# Nanobody variants against a Segatella RelE/ParE family toxin

The target, a Segatella RelE/ParE family toxin of a type II toxin-antitoxin system: MEIIWSDMALHQLDGILDYVEEHFGASVSRKTLDDIDSKVGRLLLFPESGTPDYSYSSKLLNDKVLIRHLNIGPNVVYYNIDGEIINIMVIAHYRQSTVTVVKMINRFIEHHTK

The starting nanobody: EVQLVESGGGLVQPGRSLTLSCAASGFTFGVSVMGWYRQAPGKQRELVAAIGSSKTKYADSVKGRFTISRDNAKNSIYLQMNSLRPEDTALYYCARYSARVSPNMFVWGQGTQVTVSS

Computed backbone of the complex, before any changes:
């Protein structure tokens, strides 16, 4: 079992950590990364532990993709399981609209369904 | 800076026991997902055992013979290896998951050699 972050999700993670560092300091930003690493890392042991999101999944370009999410403080990690690969597609604030999140996930699917 | 230092490898006879240790620093240890991987010559690195805060996972080939544990007070994980076999011969690595560690999303130690030979 392997975890892969999309380029978009890595960029979003960097933005979260930079924001936290700027507003709350380097120590808080490091703790935020540790919490994200801990909760995402648990997927290596328990890949299906995230909450299935059937509403988001039904809105995807590929209706065979089941999206799961993890809540990590104010941030939500959206992922799927594809065989032995866990794809971290998006990490976004919990207030981010469903429409925006679905667009981001569909962009990932378009780049990986050739 | 994240650092992982393995120790406890050596040459042992089949059927004997060995304990590996990994001392860790530079991250919040008690909630981290950590594990032991091994690589035999000419083979791909494979998972041996992993540990979260309290739950564990083992490769089928070592289940019942190996036990992973953690000591949060010493910032260390251990691998107790019982009933060792020649096929357990490998370089054993301590590993920690982190999203910010490119390219493989793992921090690795230097490894400790285990050789099981009659």
């Amino acid at each position: 079992m392997e975890i892969i972050w999309s380029d978009m999700a890595l960029h979003q993670l960097d933005g979260i950590l930079d924001y936290v560092e700027e507003h709350f300091g380097a120590s808080v930003s490091r703790k935020t990364l540790d919490d994200i690493d801990s909760k995402v890392g648990r997927l290596l042991l328990f890949p299906e532990s995230g909450t299935p999101d059937y509403s988001y999944s039904s809105k995807l370009l590929n209706d065979k993709v089941l999206i799961r999410h993890l809540n990590i403080g104010p941030n939500v990690v959206y992922y799927n399981i594809d065989g032995e690969i866990i794809n971290i597609m998006v990490i976004a604030h919990y207030r981010q609209s469903t429409v925006t999140v679905v667009k981001m996930i569909n962009r990932f699917i378009e780049h990986h369904t050739k | 800076e994240v650092q992982l230092v393995e120790s406890g490898g050596g040459l042992v006879q089949p059927g004997r026991s060995l304990t590996l240790s990994c001392a860790a620093s530079g991250f919040t240890f008690g909630v981290s997902v950590m594990g032991w991987y091994r690589q035999a010559p000419g083979k791909q690195r494979e998972l041996v055992a992993a540990i979260g805060s309290s739950k564990t996972k083992y490769a089928d080939s070592v289940k019942g013979r190996f036990t992973i544990s953690r000591d949060n007070a010493k910032n260390s994980i251990y691998l107790q290896m019982n009933s060792l076999r020649p096929e357990d011969t490998a370089l054993y690595y301590c590993a920690r998951y982190s999203a910010r560690v490119s390219p493989n999303m793992f921090v690795w130690g230097q490894g400790t050699q285990v050789t099981v030979s009659s």

The site was mostly helical. The toxin's Leu10, Leu13, Asp14 and Leu17 lay beside a helix running through Leu33 to Leu45, with Ile3 and Trp5 on a strand and Phe46 in a loop. The nanobody met it with all three binding loops, CDR1 to CDR3.

All structures and binding effects here came from computation, not experiment. Numbering is sequential along each chain and follows no antibody scheme. Each variant mutated the running best, initially the starting nanobody, and was compared with it.

## CDR3 and the neighboring CDR2 edge

The first variant combined Lys55→Val and Arg100→Tyr. Lys55 had rested against the toxin's Phe46, while Arg100 had lain along its Leu13, Leu17 and Leu33 and formed a salt bridge with Asp14. The pair was predicted to weaken binding and gave no reliable pose. Tyrosine could not have kept the salt bridge, but the two mutations' effects were inseparable.

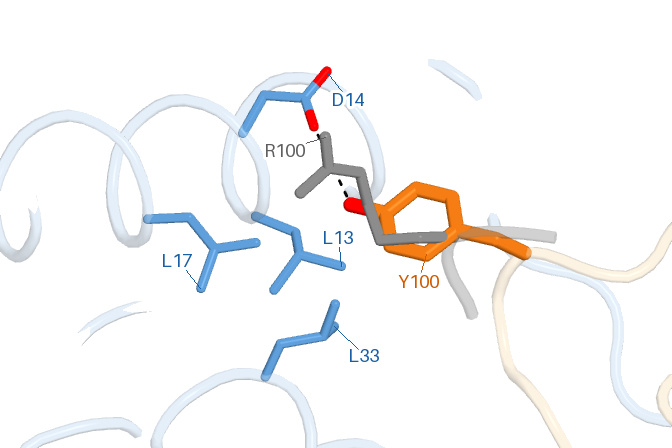
Arg100→Tyr, with the old side chain in gray, the new one in orange, and the toxin's Leu13, Asp14, Leu17 and Leu33 in blue. Each close-up shows one of several predicted models, with close polar atoms joined by dashes; some don't hold up in repeat predictions, and the text doesn't count them.

Tyr97→Thr replaced a CDR3 residue that touched the toxin's Ile3, Asp37, Val40, Gly41 and Leu44 and hydrogen-bonded to Trp5. The variant came out behind in the prediction, and its placement was uncertain. Threonine was probably too short to span this largely nonpolar patch.

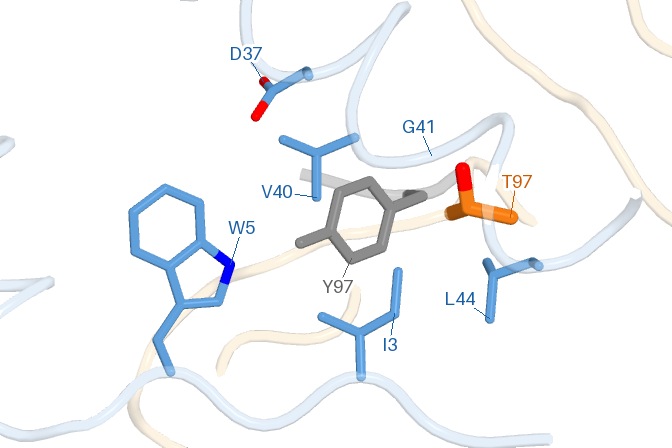
Tyr97→Thr laid onto the earlier pose, with toxin Ile3, Trp5, Asp37, Val40, Gly41 and Leu44.

Ala99→Trp enlarged a residue that sat against the toxin's Trp5 and hydrogen-bonded through its backbone to Asp37. The result was a predicted loss. No dependable structure emerged, though crowding by the bulky indole ring was a plausible cause.

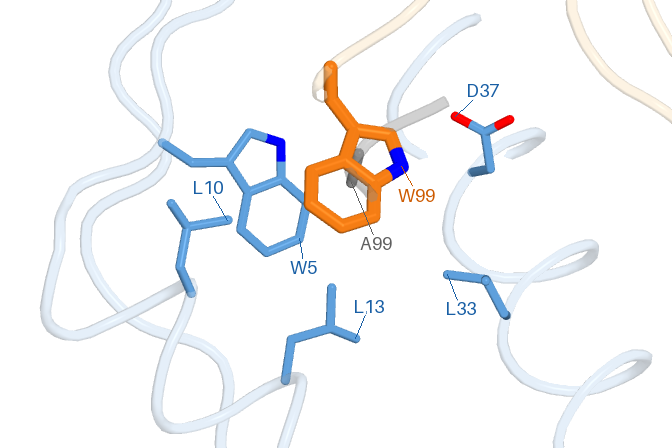
Ala99→Trp among toxin Trp5, Leu10, Leu13, Leu33 and Asp37.

In CDR2, Ser53→Gly removed a side chain with no consistent toxin contact. It was predicted to strengthen binding and became the running best. Glycine made no lasting contact either, but the nanobody's Ala50 now met the toxin's Leu45. A more flexible backbone may have let the loop settle closer.

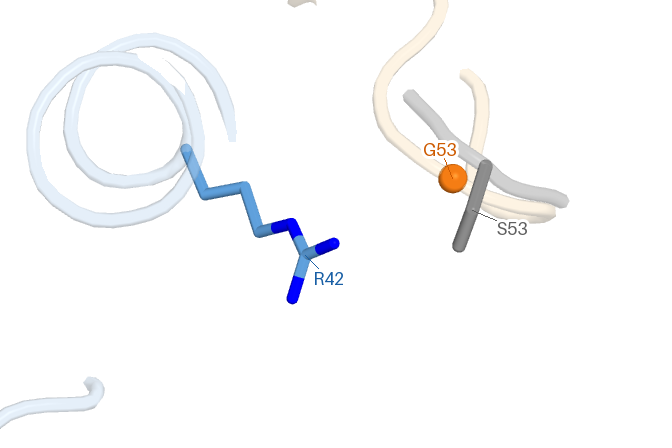
Ser53→Gly, shown with toxin Arg42.

Gly52→Ala and Ala99→Leu came together. Gly52 had grazed the toxin's Leu45, and Ala99 had contacted its Trp5 and Asp37. The combination was predicted to destabilize the complex and left the pose unresolved. Leucine may have been too large at position 99, though neither mutation was tested alone.

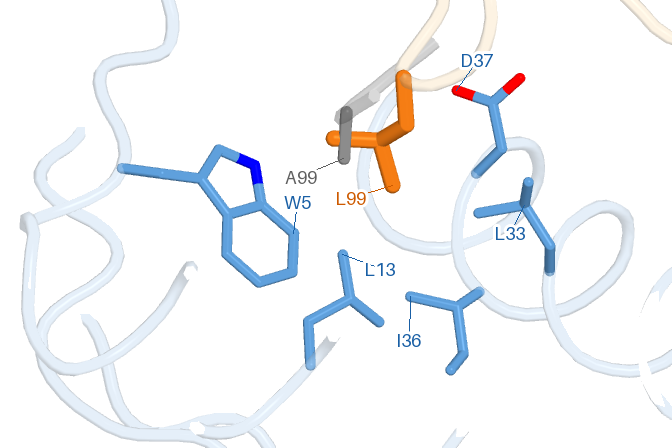
Ala99→Leu with toxin Trp5, Leu13, Leu33, Ile36 and Asp37.

Tyr97→Arg exchanged the ring lying among the toxin's Ile3, Val40 and Leu44 for a charged chain. The predicted loss was large, with no trustworthy pose. Arginine had length, but presumably could not reproduce the aromatic fit and brought charge into nonpolar surroundings.

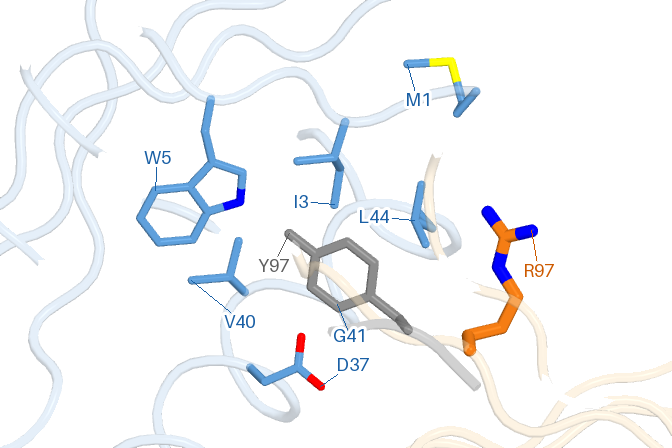
Tyr97→Arg with toxin residues including Ile3, Trp5, Asp37, Val40 and Leu44.

Later in CDR3, Met105→Val shortened a side chain that leaned on the toxin's Trp5 and Leu10. This variant fell behind in the prediction. Valine kept Trp5 and traded Leu10 for Ile3, while the nanobody's Lys57 gained a hydrogen bond to the backbone of toxin Leu45. These contacts did not clearly explain the loss.

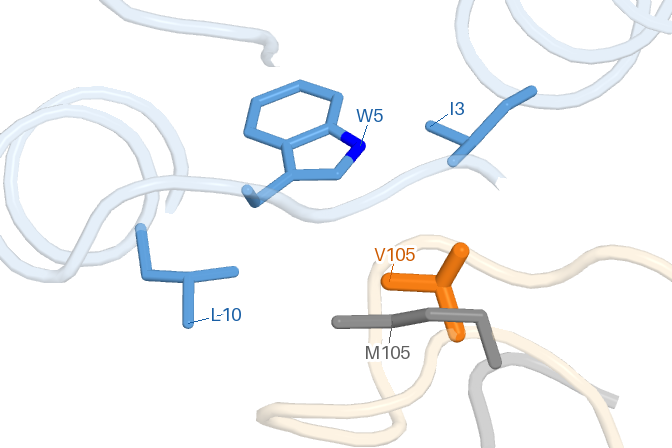
Met105→Val beside toxin Ile3, Trp5 and Leu10.

Lys55→Gly removed the CDR2 side chain that rested on the toxin's Phe46. It was predicted to stabilize the complex and was carried forward with Gly53. Glycine only brushed Leu45 and Phe46. The nanobody's Lys57 gained a hydrogen bond to the backbone of toxin Leu44, and its Val33 lost contact with toxin Arg42. Backbone freedom may have mattered more here than side-chain packing.

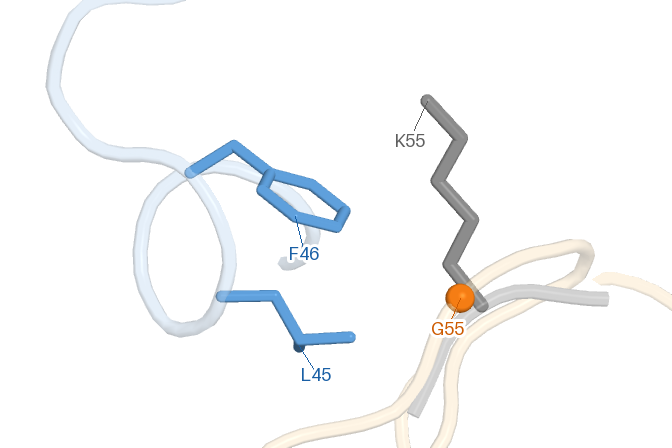
Lys55→Gly beside toxin Leu45 and Phe46.

## CDR3 against the helices and strand

Arg100→Ile replaced the residue that linked the toxin's Leu13, Leu17 and Leu33 with Asp14. Binding was predicted to weaken sharply, and the nanobody could not be placed reliably. Isoleucine, although hydrophobic, lacked the reach and charge that probably let arginine serve both the leucines and the aspartate.

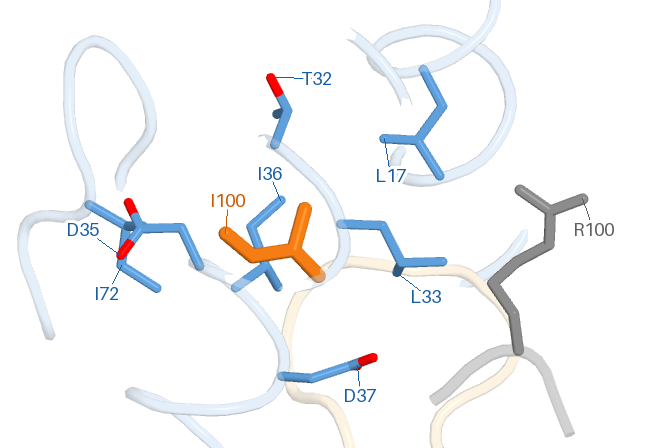
Arg100→Ile laid onto the earlier pose, with toxin residues including Leu17, Leu33, Ile36 and Asp37.

Ala99→Gly took away the methyl group beside the toxin's Trp5. It came out far behind in the prediction, without a convincing pose. Glycine likely gave up packing and loosened the backbone that bonded to toxin Asp37. Taken with the larger replacements, this suggested an alanine-sized space.

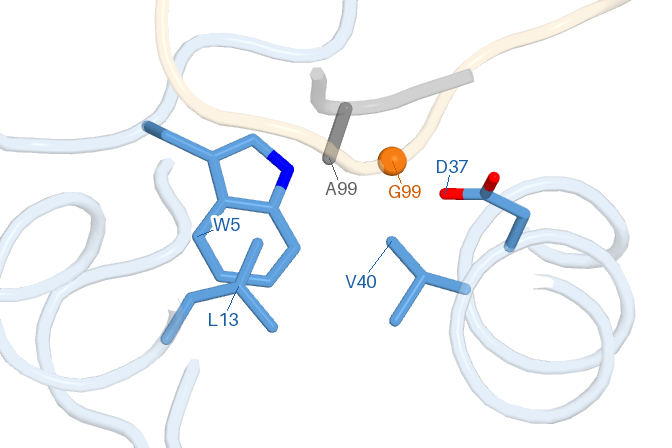
Ala99→Gly laid onto the earlier pose, with toxin Trp5, Leu13, Asp37 and Val40.

Ser98→Arg changed a residue that hydrogen-bonded to the toxin's Asp37. A large predicted loss followed. Arginine merely skimmed toxin Leu33, Asp34 and Asp37, and the nanobody's Thr28 lost its hydrogen bonds and packing with Asp34. Despite its complementary charge, the long side chain apparently disturbed CDR1 without replacing serine's bond.

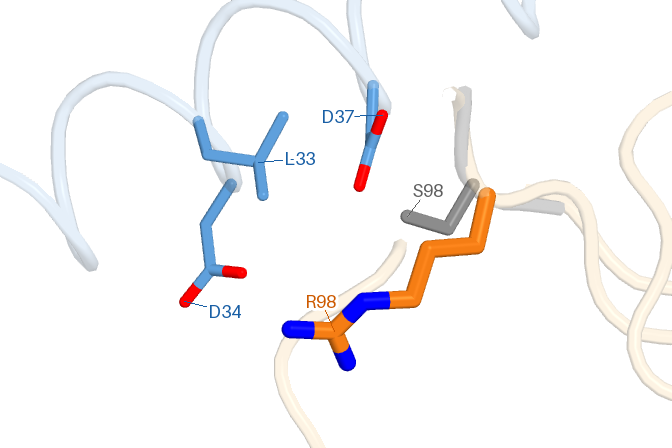
Ser98→Arg near toxin Leu33, Asp34 and Asp37.

Met105→Asn put a polar amide in place of a methionine that, in the running best, rested only on the toxin's Trp5. This brought a predicted gain and was kept. Asparagine made just glancing contact with toxin Ile3 and Trp5, so packing did not explain the result. The position may have been exposed enough to suit a polar residue better than methionine or valine.

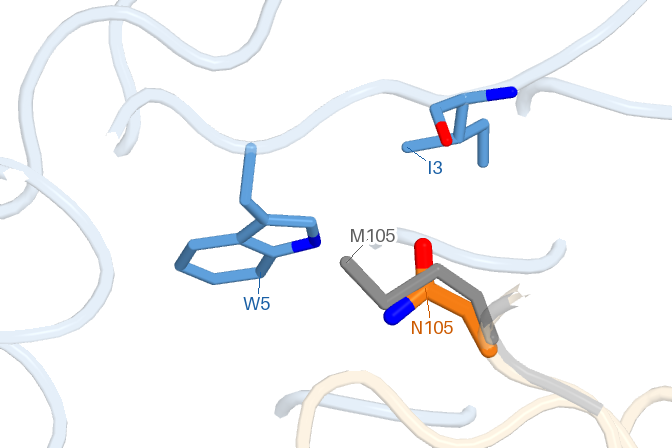
Met105→Asn beside toxin Ile3 and Trp5.

## The face from toxin Asp34 to Phe46

Val31→Asn in CDR1 was paired with Gly52→Ala in CDR2. Val31 had by then lain against the toxin's Ser38, and Gly52 had scarcely reached its Leu45. The pair came out ahead in the prediction and became the running best. Asn31 made a backbone hydrogen bond to Ser38, and Ala52 nestled against toxin Arg42 and Leu45. The added methyl may have filled a small gap, but either mutation could have supplied the gain.

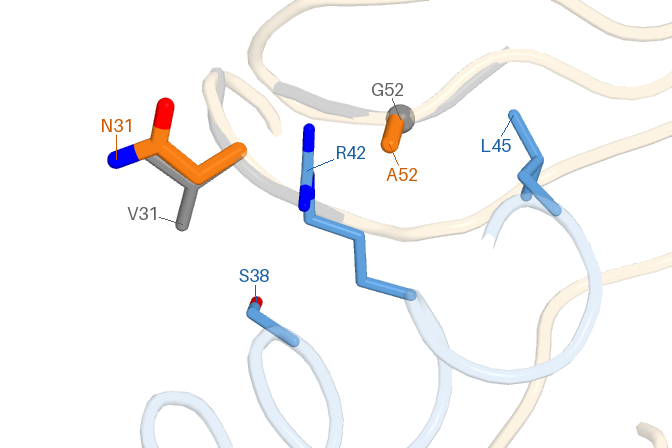
Gly52→Ala and Val31→Asn with toxin Ser38, Arg42 and Leu45.

Tyr97→Ile substituted a branched hydrocarbon for the residue that hydrogen-bonded to the toxin's Trp5 and covered Ile3, Asp37, Val40, Gly41 and Leu44. It was predicted to destabilize the complex severely. Isoleucine retained only Leu44, and the pose shifted. The nanobody's Thr28 lost its packing and backbone bond with toxin Asp34, its Val33 moved from toxin Ser38 to Leu45, and its Lys57 picked up toxin Phe46 and the Leu45 backbone. Hydrophobicity alone seemed unable to replace tyrosine's ring and hydroxyl.

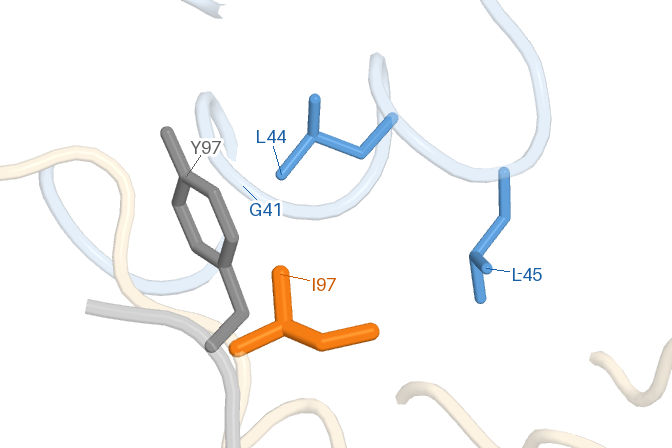
Tyr97→Ile, with the old nanobody laid onto the new pose beside toxin Gly41, Leu44 and Leu45.

Arg96→Leu replaced the CDR3 residue that formed salt bridges with the toxin's Asp34 and Asp37. Predicted binding was essentially unchanged, and the running best kept arginine. Leucine found no regular partner, and the nanobody's Asn31 lost its backbone bond to toxin Ser38. The salt bridges may have done little more than repay the cost of shedding water from their charges.

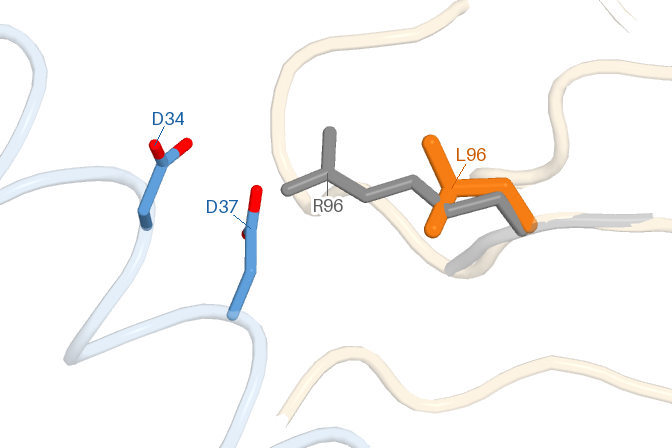
Arg96→Leu near toxin Asp34 and Asp37.

Gly55→Phe added a ring where glycine had lightly touched the toxin's Leu45 and Phe46. The mutation was predicted to weaken binding. Phenylalanine did lie against Phe46, but the nanobody's Ala52 lost contact with toxin Arg42. As with lysine, a large side chain here may have constrained CDR2.

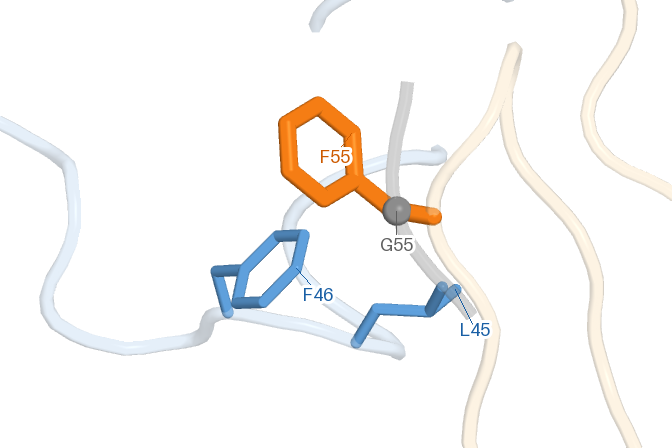
Gly55→Phe beside toxin Leu45 and Phe46.

## The whole interface

The best design carried Val31→Asn, Gly52→Ala, Ser53→Gly, Lys55→Gly and Met105→Asn. It came out far ahead of the start in the prediction, with a confidently modelled interface.

Its sequence: EVQLVESGGGLVQPGRSLTLSCAASGFTFGNSVMGWYRQAPGKQRELVAAIAGSGTKYADSVKGRFTISRDNAKNSIYLQMNSLRPEDTALYYCARYSARVSPNNFVWGQGTQVTVSS

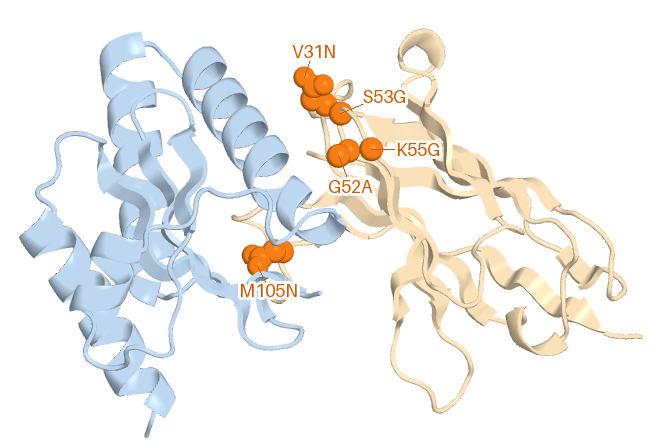
The final complex, with the toxin in pale blue, the nanobody in pale orange, and side chains that differ from the start as orange spheres.

The predictions favored a binder anchored by CDR3 positions 97 to 100. Position 97 called for tyrosine, covering the patch around toxin Val40 and bonding to Trp5. Position 98 suited a small hydrogen-bonding serine facing toxin Asp37, and 99 an alanine against toxin Trp5. At 100, arginine crossed the toxin's leucines to reach Asp14. Arg96 appeared replaceable by leucine despite its salt bridges, while the nanobody's Thr28, Val33, Ala50, Lys57 and Phe106 made supporting contacts but were never mutated.

Around that core, the predictions preferred glycine at binder positions 53 and 55, polar asparagine at 105, and Asn31 together with Ala52. They disfavored replacing Tyr97 with a nonaromatic residue, putting arginine at 98, enlarging or shrinking Ala99, giving up the long charged chain at 100, and placing phenylalanine at 55 or valine at 105.